A minibinder for a bacterial YopX domain protein

This site on a bacterial YopX protein domain-containing protein mixes two kinds of chemistry. Its strands carry many aliphatic and aromatic side chains, while its loops place acidic residues among further hydrophobic ones. A binder has to cover the nonpolar surface while leaving the charged and polar groups with either water or a suitable partner.

Target sequence: MMKHLFIFNPNIWMGEGNVTLNMVEENLVFFTKWMVKKNDSAGNIQATQEIQIDGISENMKNELSFYDFTMKSFNVEMENLSIGKVIGYGIYDDKLIAWEFRDNGLNFEGYETYYLQKDGSYLMHAEYVTTDQFRTQIDGKIWITPKKKS

Starting design, a 72-residue minibinder: MEEPKTIKEAIKLVFQLMKSEFLSEEEKKEVQKIFRKIWHPGIAAALAKNKKELEEAYRLLYIFYKIAEKRK

Predicted structure:
Amino acid sequence: MMKHLFIFNPNIWMGEGNVTLNMVEENLVFFTKWMVKKNDSAGNIQATQEIQIDGISENMKNELSFYDFTMKSFNVEMENLSIGKVIGYGIYDDKLIAWEFRDNGLNFEGYETYYLQKDGSYLMHAEYVTTDQFRTQIDGKIWITPKKKS
Amino acid sequence: MEEPKTIKEAIKLVFQLMKSEFLSEEEKKEVQKIFRKIWHPGIAAALAKNKKELEEAYRLLYIFYKIAEKRK
């Protein structure tokens, strides 16, 4: 229970990652901030993820909801301006939190994994593919941000 | 000012066009539709079906850039 903090406790997480694509010679660096909120009255977990591409000052936002938890699984809903709303399925154990998006009527499918490290951070890896095998790979890290008094 | 050749250049141009006072709100909605086909770092997926479609999106963004520049 106390091994995973990401998504299961309200916290702020900072992160960074690299994105590579199989069909273009381009590497994108981005920074991310997760704000995981208290469970709502139905026991659902709400989170906001902000993303900033290195060298671009504007941020983008994803809204996520994690729900229907079992001892090992959950559902996830993600909403953003590029894809609208997509629903996925997740699993977790002592070391891993992962989810995937499939069969959603959109031109992509893929997965994200968050592997817990001894220091409480997570290594993240994701792969997404479109119908023409345009494949995106993500590798990164997220860590909890200590609160500061003003 | 040149046509974008990378995803990063195209994203920069999208943000520039969304802040422009020389494009209408309807034109900005069209720019957002093009952006949805290029890239969204939240899911780290290019929604374009292939490289040709991505390059077409670059060209379309550049057309909106030229429209905005002419209206200055």

The structures are computed, and each verdict on binding is a prediction from the modeled interface, not a measurement. Every mutant is made from the best design so far and compared with it.

1. H40Y replaces a binder loop histidine that has no consistent contact with the target. Once this change is made, the binder is predicted to bind more loosely than the starting design. The mutant cannot be placed reliably on the target, so its contacts offer no explanation, although the larger ring may be hard to accommodate. H40 stays.

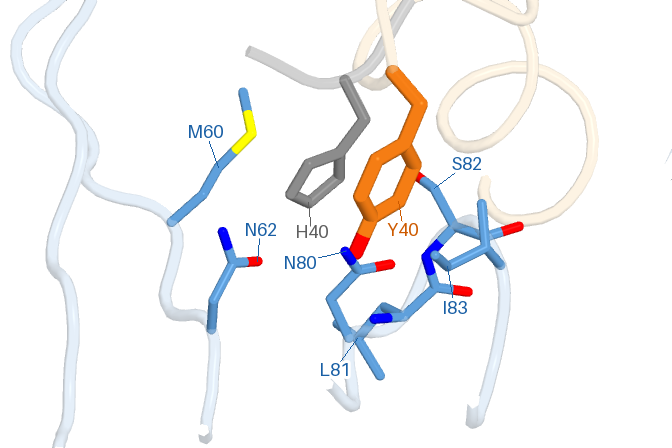
H40Y laid onto the earlier design's pose, with the old side chain in gray, the new one in orange and target residues, including M60, N62 and I83, in blue. In every panel, a dashed line is a polar contact in that particular model; only those that persist from model to model count as bonds in the text.

2. A46P changes a loop alanine that rests against target F134. The A46P variant is predicted to be a much stronger binder than the best design so far. Proline keeps the F134 contact and adds target L21, while elsewhere binder I7 reaches target L28 and binder L54 meets F134. The ring probably helps both by supplying more nonpolar surface and by restricting the loop backbone to a shape that suits the site. A46P is carried forward.

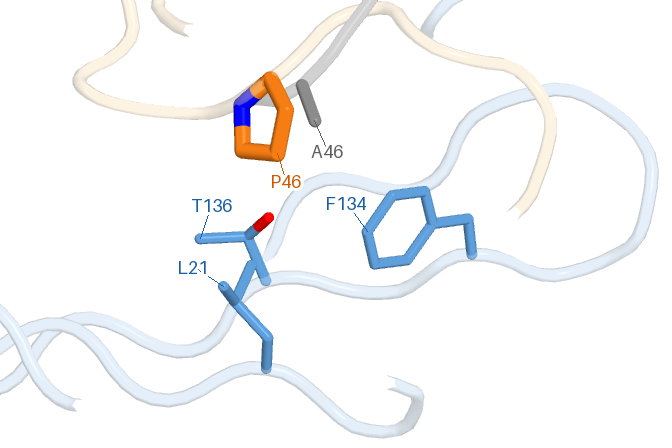
A46P beside target L21, F134 and T136.

3. A48S adds a hydroxyl to a loop alanine that lies against target F134 and hydrogen bonds through its backbone to target T130. This mutant is expected to bind far less avidly than the best design so far. No dependable bound arrangement emerges for it. One possibility is that a larger, more polar side chain fits poorly where the loop runs close to the aromatic ring. A48 is kept.

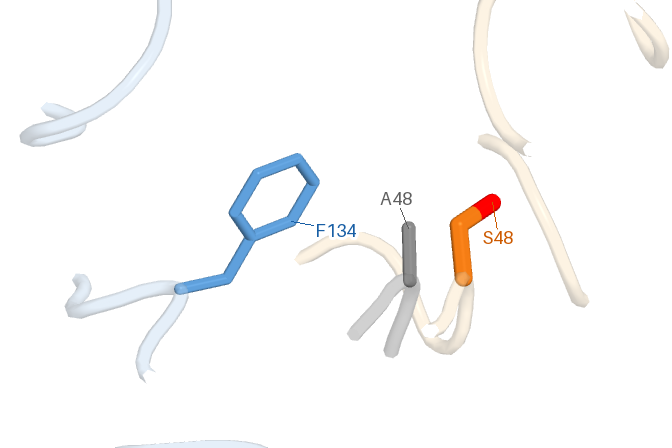
A48S next to target F134.

4. L47D puts an acid in place of a loop leucine that contacts target F108. With this change, predicted binding goes down. The aspartate only grazes target T130, and hydrogen bonds disappear along the loop: from the backbones of binder P41 and A48 to target N62 and T130, respectively, and from binder N50 to target D132. Losing the hydrophobic contact with F108 plausibly unsettles the neighboring residues as well. L47 remains.

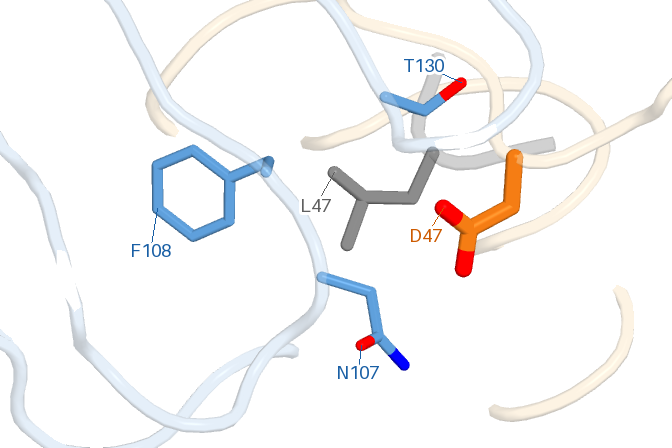
L47D with target N107, F108 and T130.

5. N50D alters a loop asparagine that hydrogen bonds to target D132. With aspartate in place, the binder is predicted to hold the target more loosely. The new carboxylate sits close to that of D132, and binder A48 loses its contact with target F134. Asparagine and aspartate are nearly the same shape, so the likely cause is the exchange of a hydrogen bond donor for a repelling charge. The change is dropped.

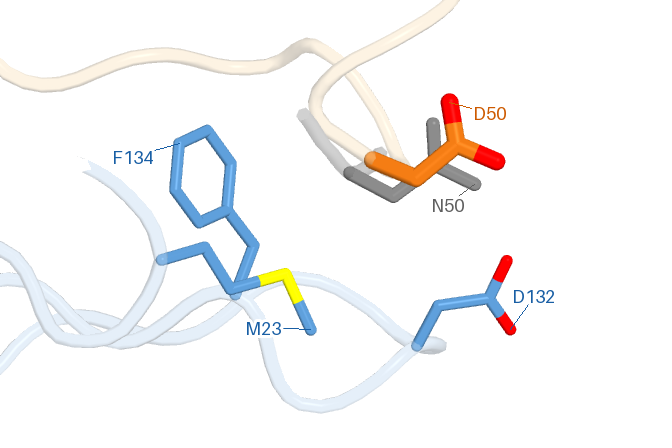
N50D near target M23, D132 and F134.

6. K51E reverses the charge of a helix 3 lysine that only brushes target M23 and V24. The K51E variant is computed to be a weaker binder than the best design so far. Glutamate makes the same marginal contacts, and binder F15 comes away from target M60. The local contacts do not explain the result, though a carboxylate may be a poor match for nonpolar neighbors on a site with acidic loops. The change is not kept.

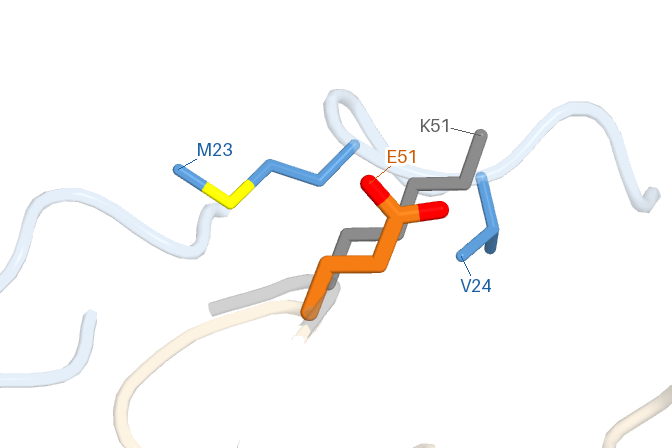
K51E facing target M23 and V24.

7. A48T returns to the loop alanine that touches target F134 and makes a backbone hydrogen bond to target T130. The mutant is expected to bind much less avidly than the best design so far. As with serine, its position on the target is uncertain. Both replacements add bulk and a hydroxyl, which suggests a need for a small nonpolar side chain, but they do not separate size from polarity. Alanine stays.

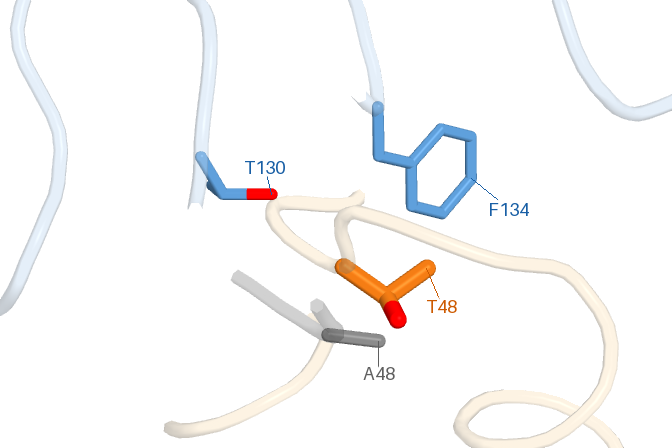
A48T laid onto the earlier design's pose, with target T130 and F134.

8. K51V puts a short, branched side chain in place of the helix 3 lysine that skims target M23 and V24. When this change is made, predicted binding goes up. Valine settles against M23, and binder N50 fits more closely against target D132, although binder A48 loses contact with target F134. A compact hydrophobic group seems to suit the methionine better than either lysine or glutamate does. K51V joins A46P in the best design so far.

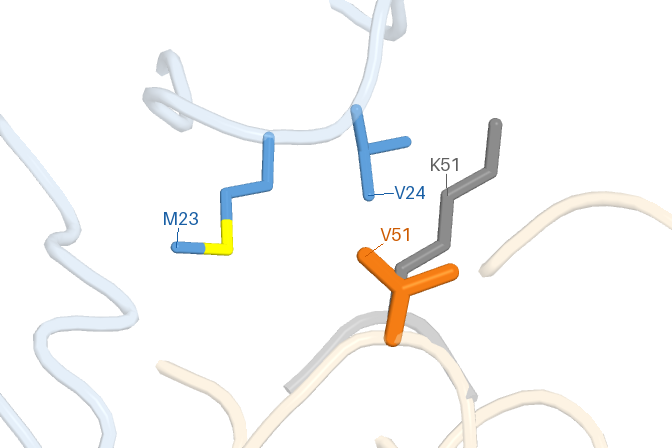
K51V facing target M23 and V24.

9. L47G removes the loop side chain that leans on target F108. Once glycine is substituted, the modeled binder holds the target more loosely. G47 has no lasting contact, and the interface shifts. Binder A44 gains contacts with target V19 and T136, and binder V51 with target F134, but binder I7, F35 and R36 lose their links to target L28, M60 and S82, respectively. Together with L47D, this suggests that covering F108 is the leucine's main contribution. L47 is retained.

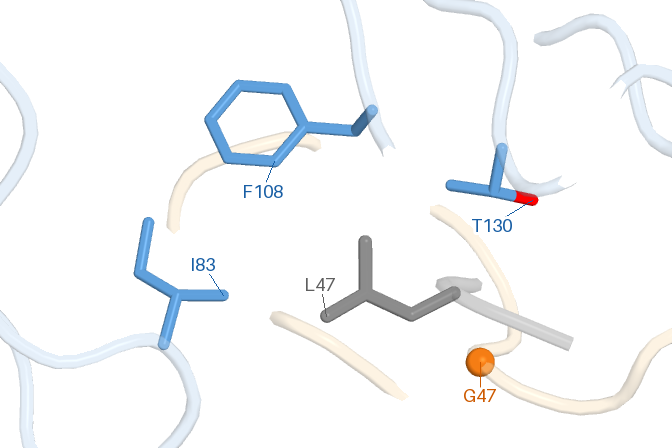
L47G with target I83, F108 and T130.

10. L54V shortens a helix 3 leucine that sits against target F134. This variant is predicted to be a far weaker binder than the best design so far. Valine still touches F134, but binder I7 trades target L28 for L21, binder F35 leaves target M60, and the backbone hydrogen bond between binder K49 and target D132 is lost. The binder may have to shift for the shorter side chain to reach, and valine is also less favorable in a helix. L54 stays.

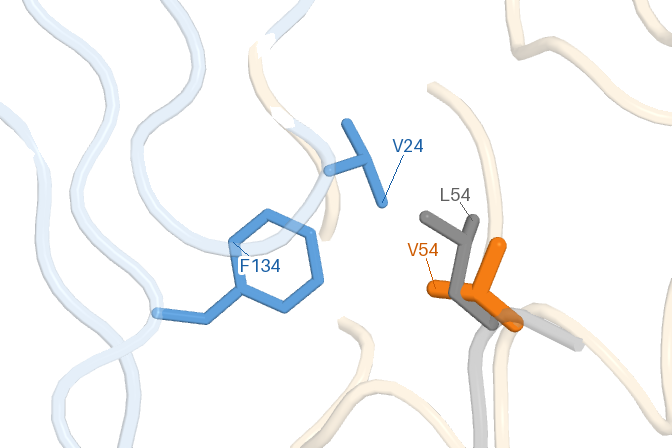
L54V beside target V24 and F134.

11. G42D adds a charged side chain to a loop glycine that lightly touches target N62, M78, N80 and E112. The mutant is expected to bind far less avidly than the best design so far. Aspartate presses against target M78 and I83. Binder F15 loses target M60, and target D132 loses its backbone hydrogen bond with binder K49 and its close fit with binder N50. A carboxylate probably pays heavily for shedding water among nonpolar groups, and the loop may also need glycine's backbone freedom. G42 is kept.

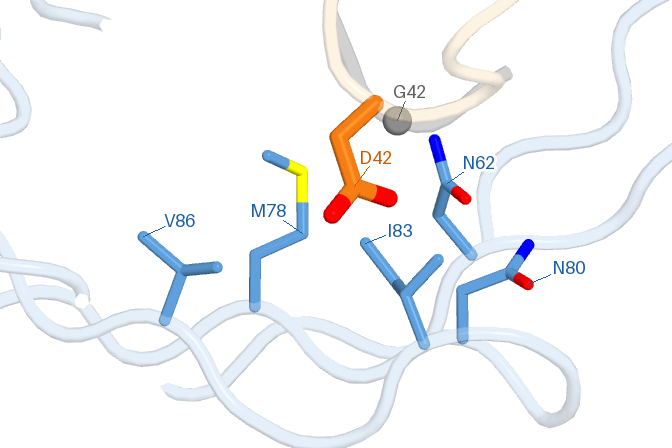
G42D among target N62, M78, N80 and I83.

12. A44L enlarges a loop alanine that contacts target I138. With leucine here, computed binding goes up. The side chain keeps I138 and extends to target F30 and I51, while binder I7 gains target L21. Leucine appears to have the reach and shape to fill a hydrophobic recess on the strands that alanine leaves partly empty. A44L is carried forward with A46P and K51V.

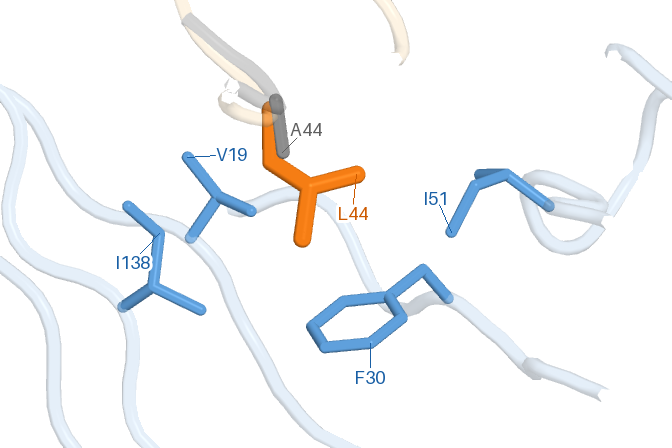
A44L with target V19, F30, I51 and I138.

13. F15Y adds a hydroxyl to a helix 1 phenylalanine lying across target I56, E58 and M60. After this change, the binder is predicted to bind about as before. Tyrosine touches the same residues, so the shared aromatic ring probably does the work and the hydroxyl neither adds nor costs much. The best design so far keeps F15.

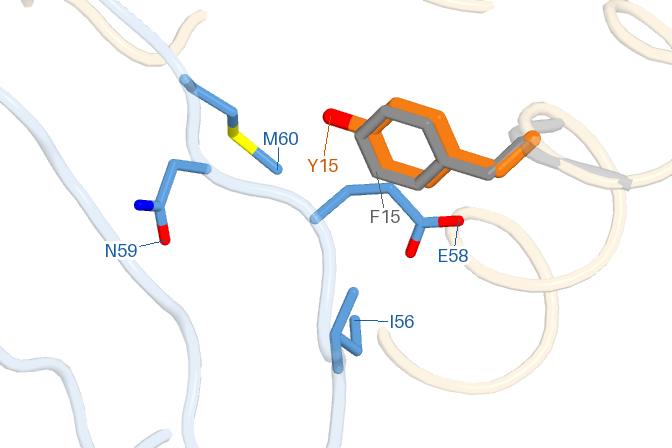
F15Y alongside target I56, E58 and M60.

14. K8S shortens a helix 1 lysine that lies along target L28 and I56, hydrogen bonds to the backbone of target D54, and uses its own backbone to bond with target E26. The K8S variant is predicted to be a much weaker binder than the best design so far. Its placement is too uncertain for new contacts to be assigned. Serine is presumably too short to replace either the hydrocarbon stem of lysine or its hydrogen-bonding tip. K8 remains.

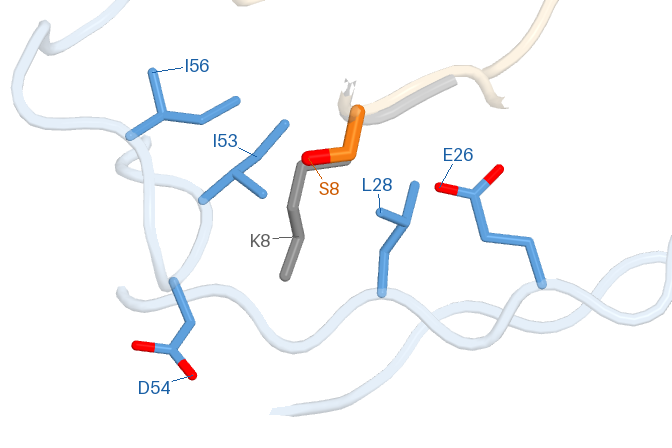
K8S laid onto the earlier design's pose, near target E26, L28, D54 and I56.

15. L44G strips away the loop side chain that meets target F30, I51 and I138. This mutant is expected to bind less avidly than the best design so far. Glycine makes only glancing contact with target V19, T136 and I138, and the backbone of binder G42 loses its hydrogen bond to target N62. An emptied recess and a more flexible loop are the likely costs. L44 stays.

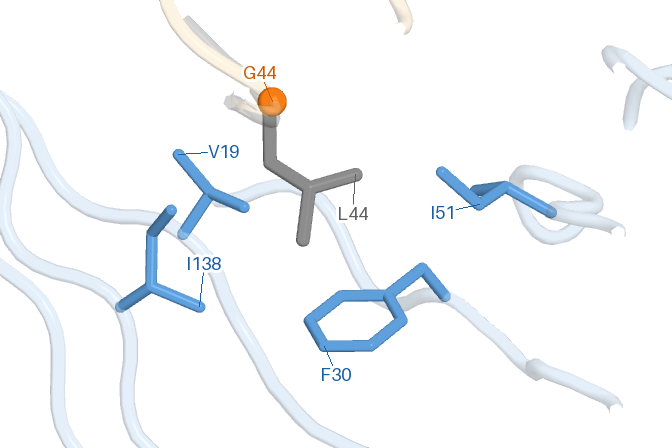
L44G with target V19, F30, I51 and I138.

16. L44I swaps the same leucine, in contact with target F30, I51 and I138, for its isomer. With this change, predicted binding goes down sharply. Isoleucine touches the same residues and binder P46 gains target T136, but binder I7 loses target L21 and binder F15 loses target M60. These contacts do not readily explain so large a drop. Branching next to the backbone may strain the loop or tilt the binder, which would make shape as important here as hydrophobicity. Leucine is kept.

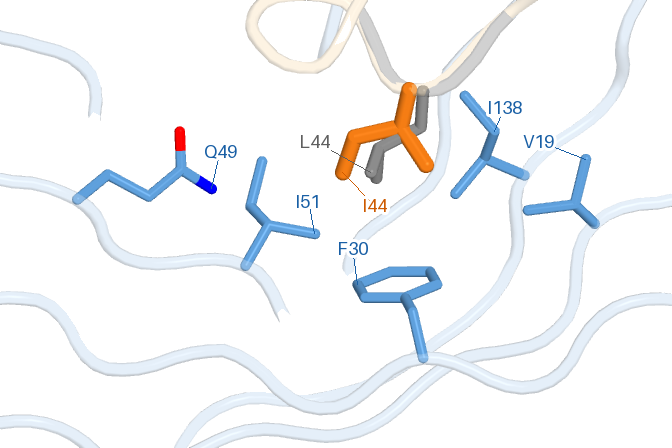
L44I with target V19, F30, Q49, I51 and I138.

The best design overall is mutant 12, which combines A44L, A46P and K51V. It is predicted to bind far more strongly than the starting design, and its interface is modeled with confidence.

Final sequence: MEEPKTIKEAIKLVFQLMKSEFLSEEEKKEVQKIFRKIWHPGILAPLAKNVKELEEAYRLLYIFYKIAEKRK

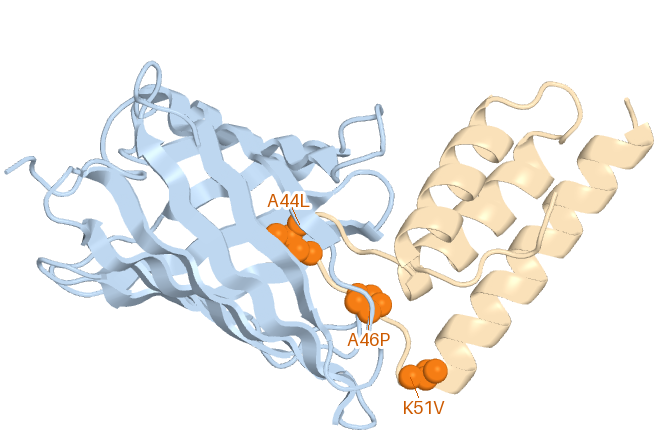
The final complex, with the target in pale blue, the binder in pale orange and the side chains from A44L, A46P and K51V as orange spheres.

The predictions favor a binder whose loop lays closely fitted hydrophobic side chains across the target. That means leucine at binder position 44 against target F30, I51 and I138, proline at 46 against target L21 and F134, and leucine at 47 against target F108. Binder W39 and I43 cover more of the strands, though no mutant tests them. Between these side chains, small residues are favored: binder G42 and A48, whose backbones hydrogen bond to target N62 and T130. Binder N50 offers target D132 a neutral hydrogen bond donor.

On the binder's helices, the predictions favor valine at 51 for target M23, leucine at 54 for target F134, and a long lysine at 8 that spans target L28 and I56 and bonds to the target's D54 backbone. Either phenylalanine or tyrosine serves at 15. They argue against acids at binder positions 42, 47, 50 and 51, tyrosine at 40, serine or threonine at 48, and shorter side chains at 8, 44, 47 and 54. Even conservative hydrophobic changes call for care, since isoleucine at 44 and valine at 54 keep their target partners yet lose a great deal of predicted binding.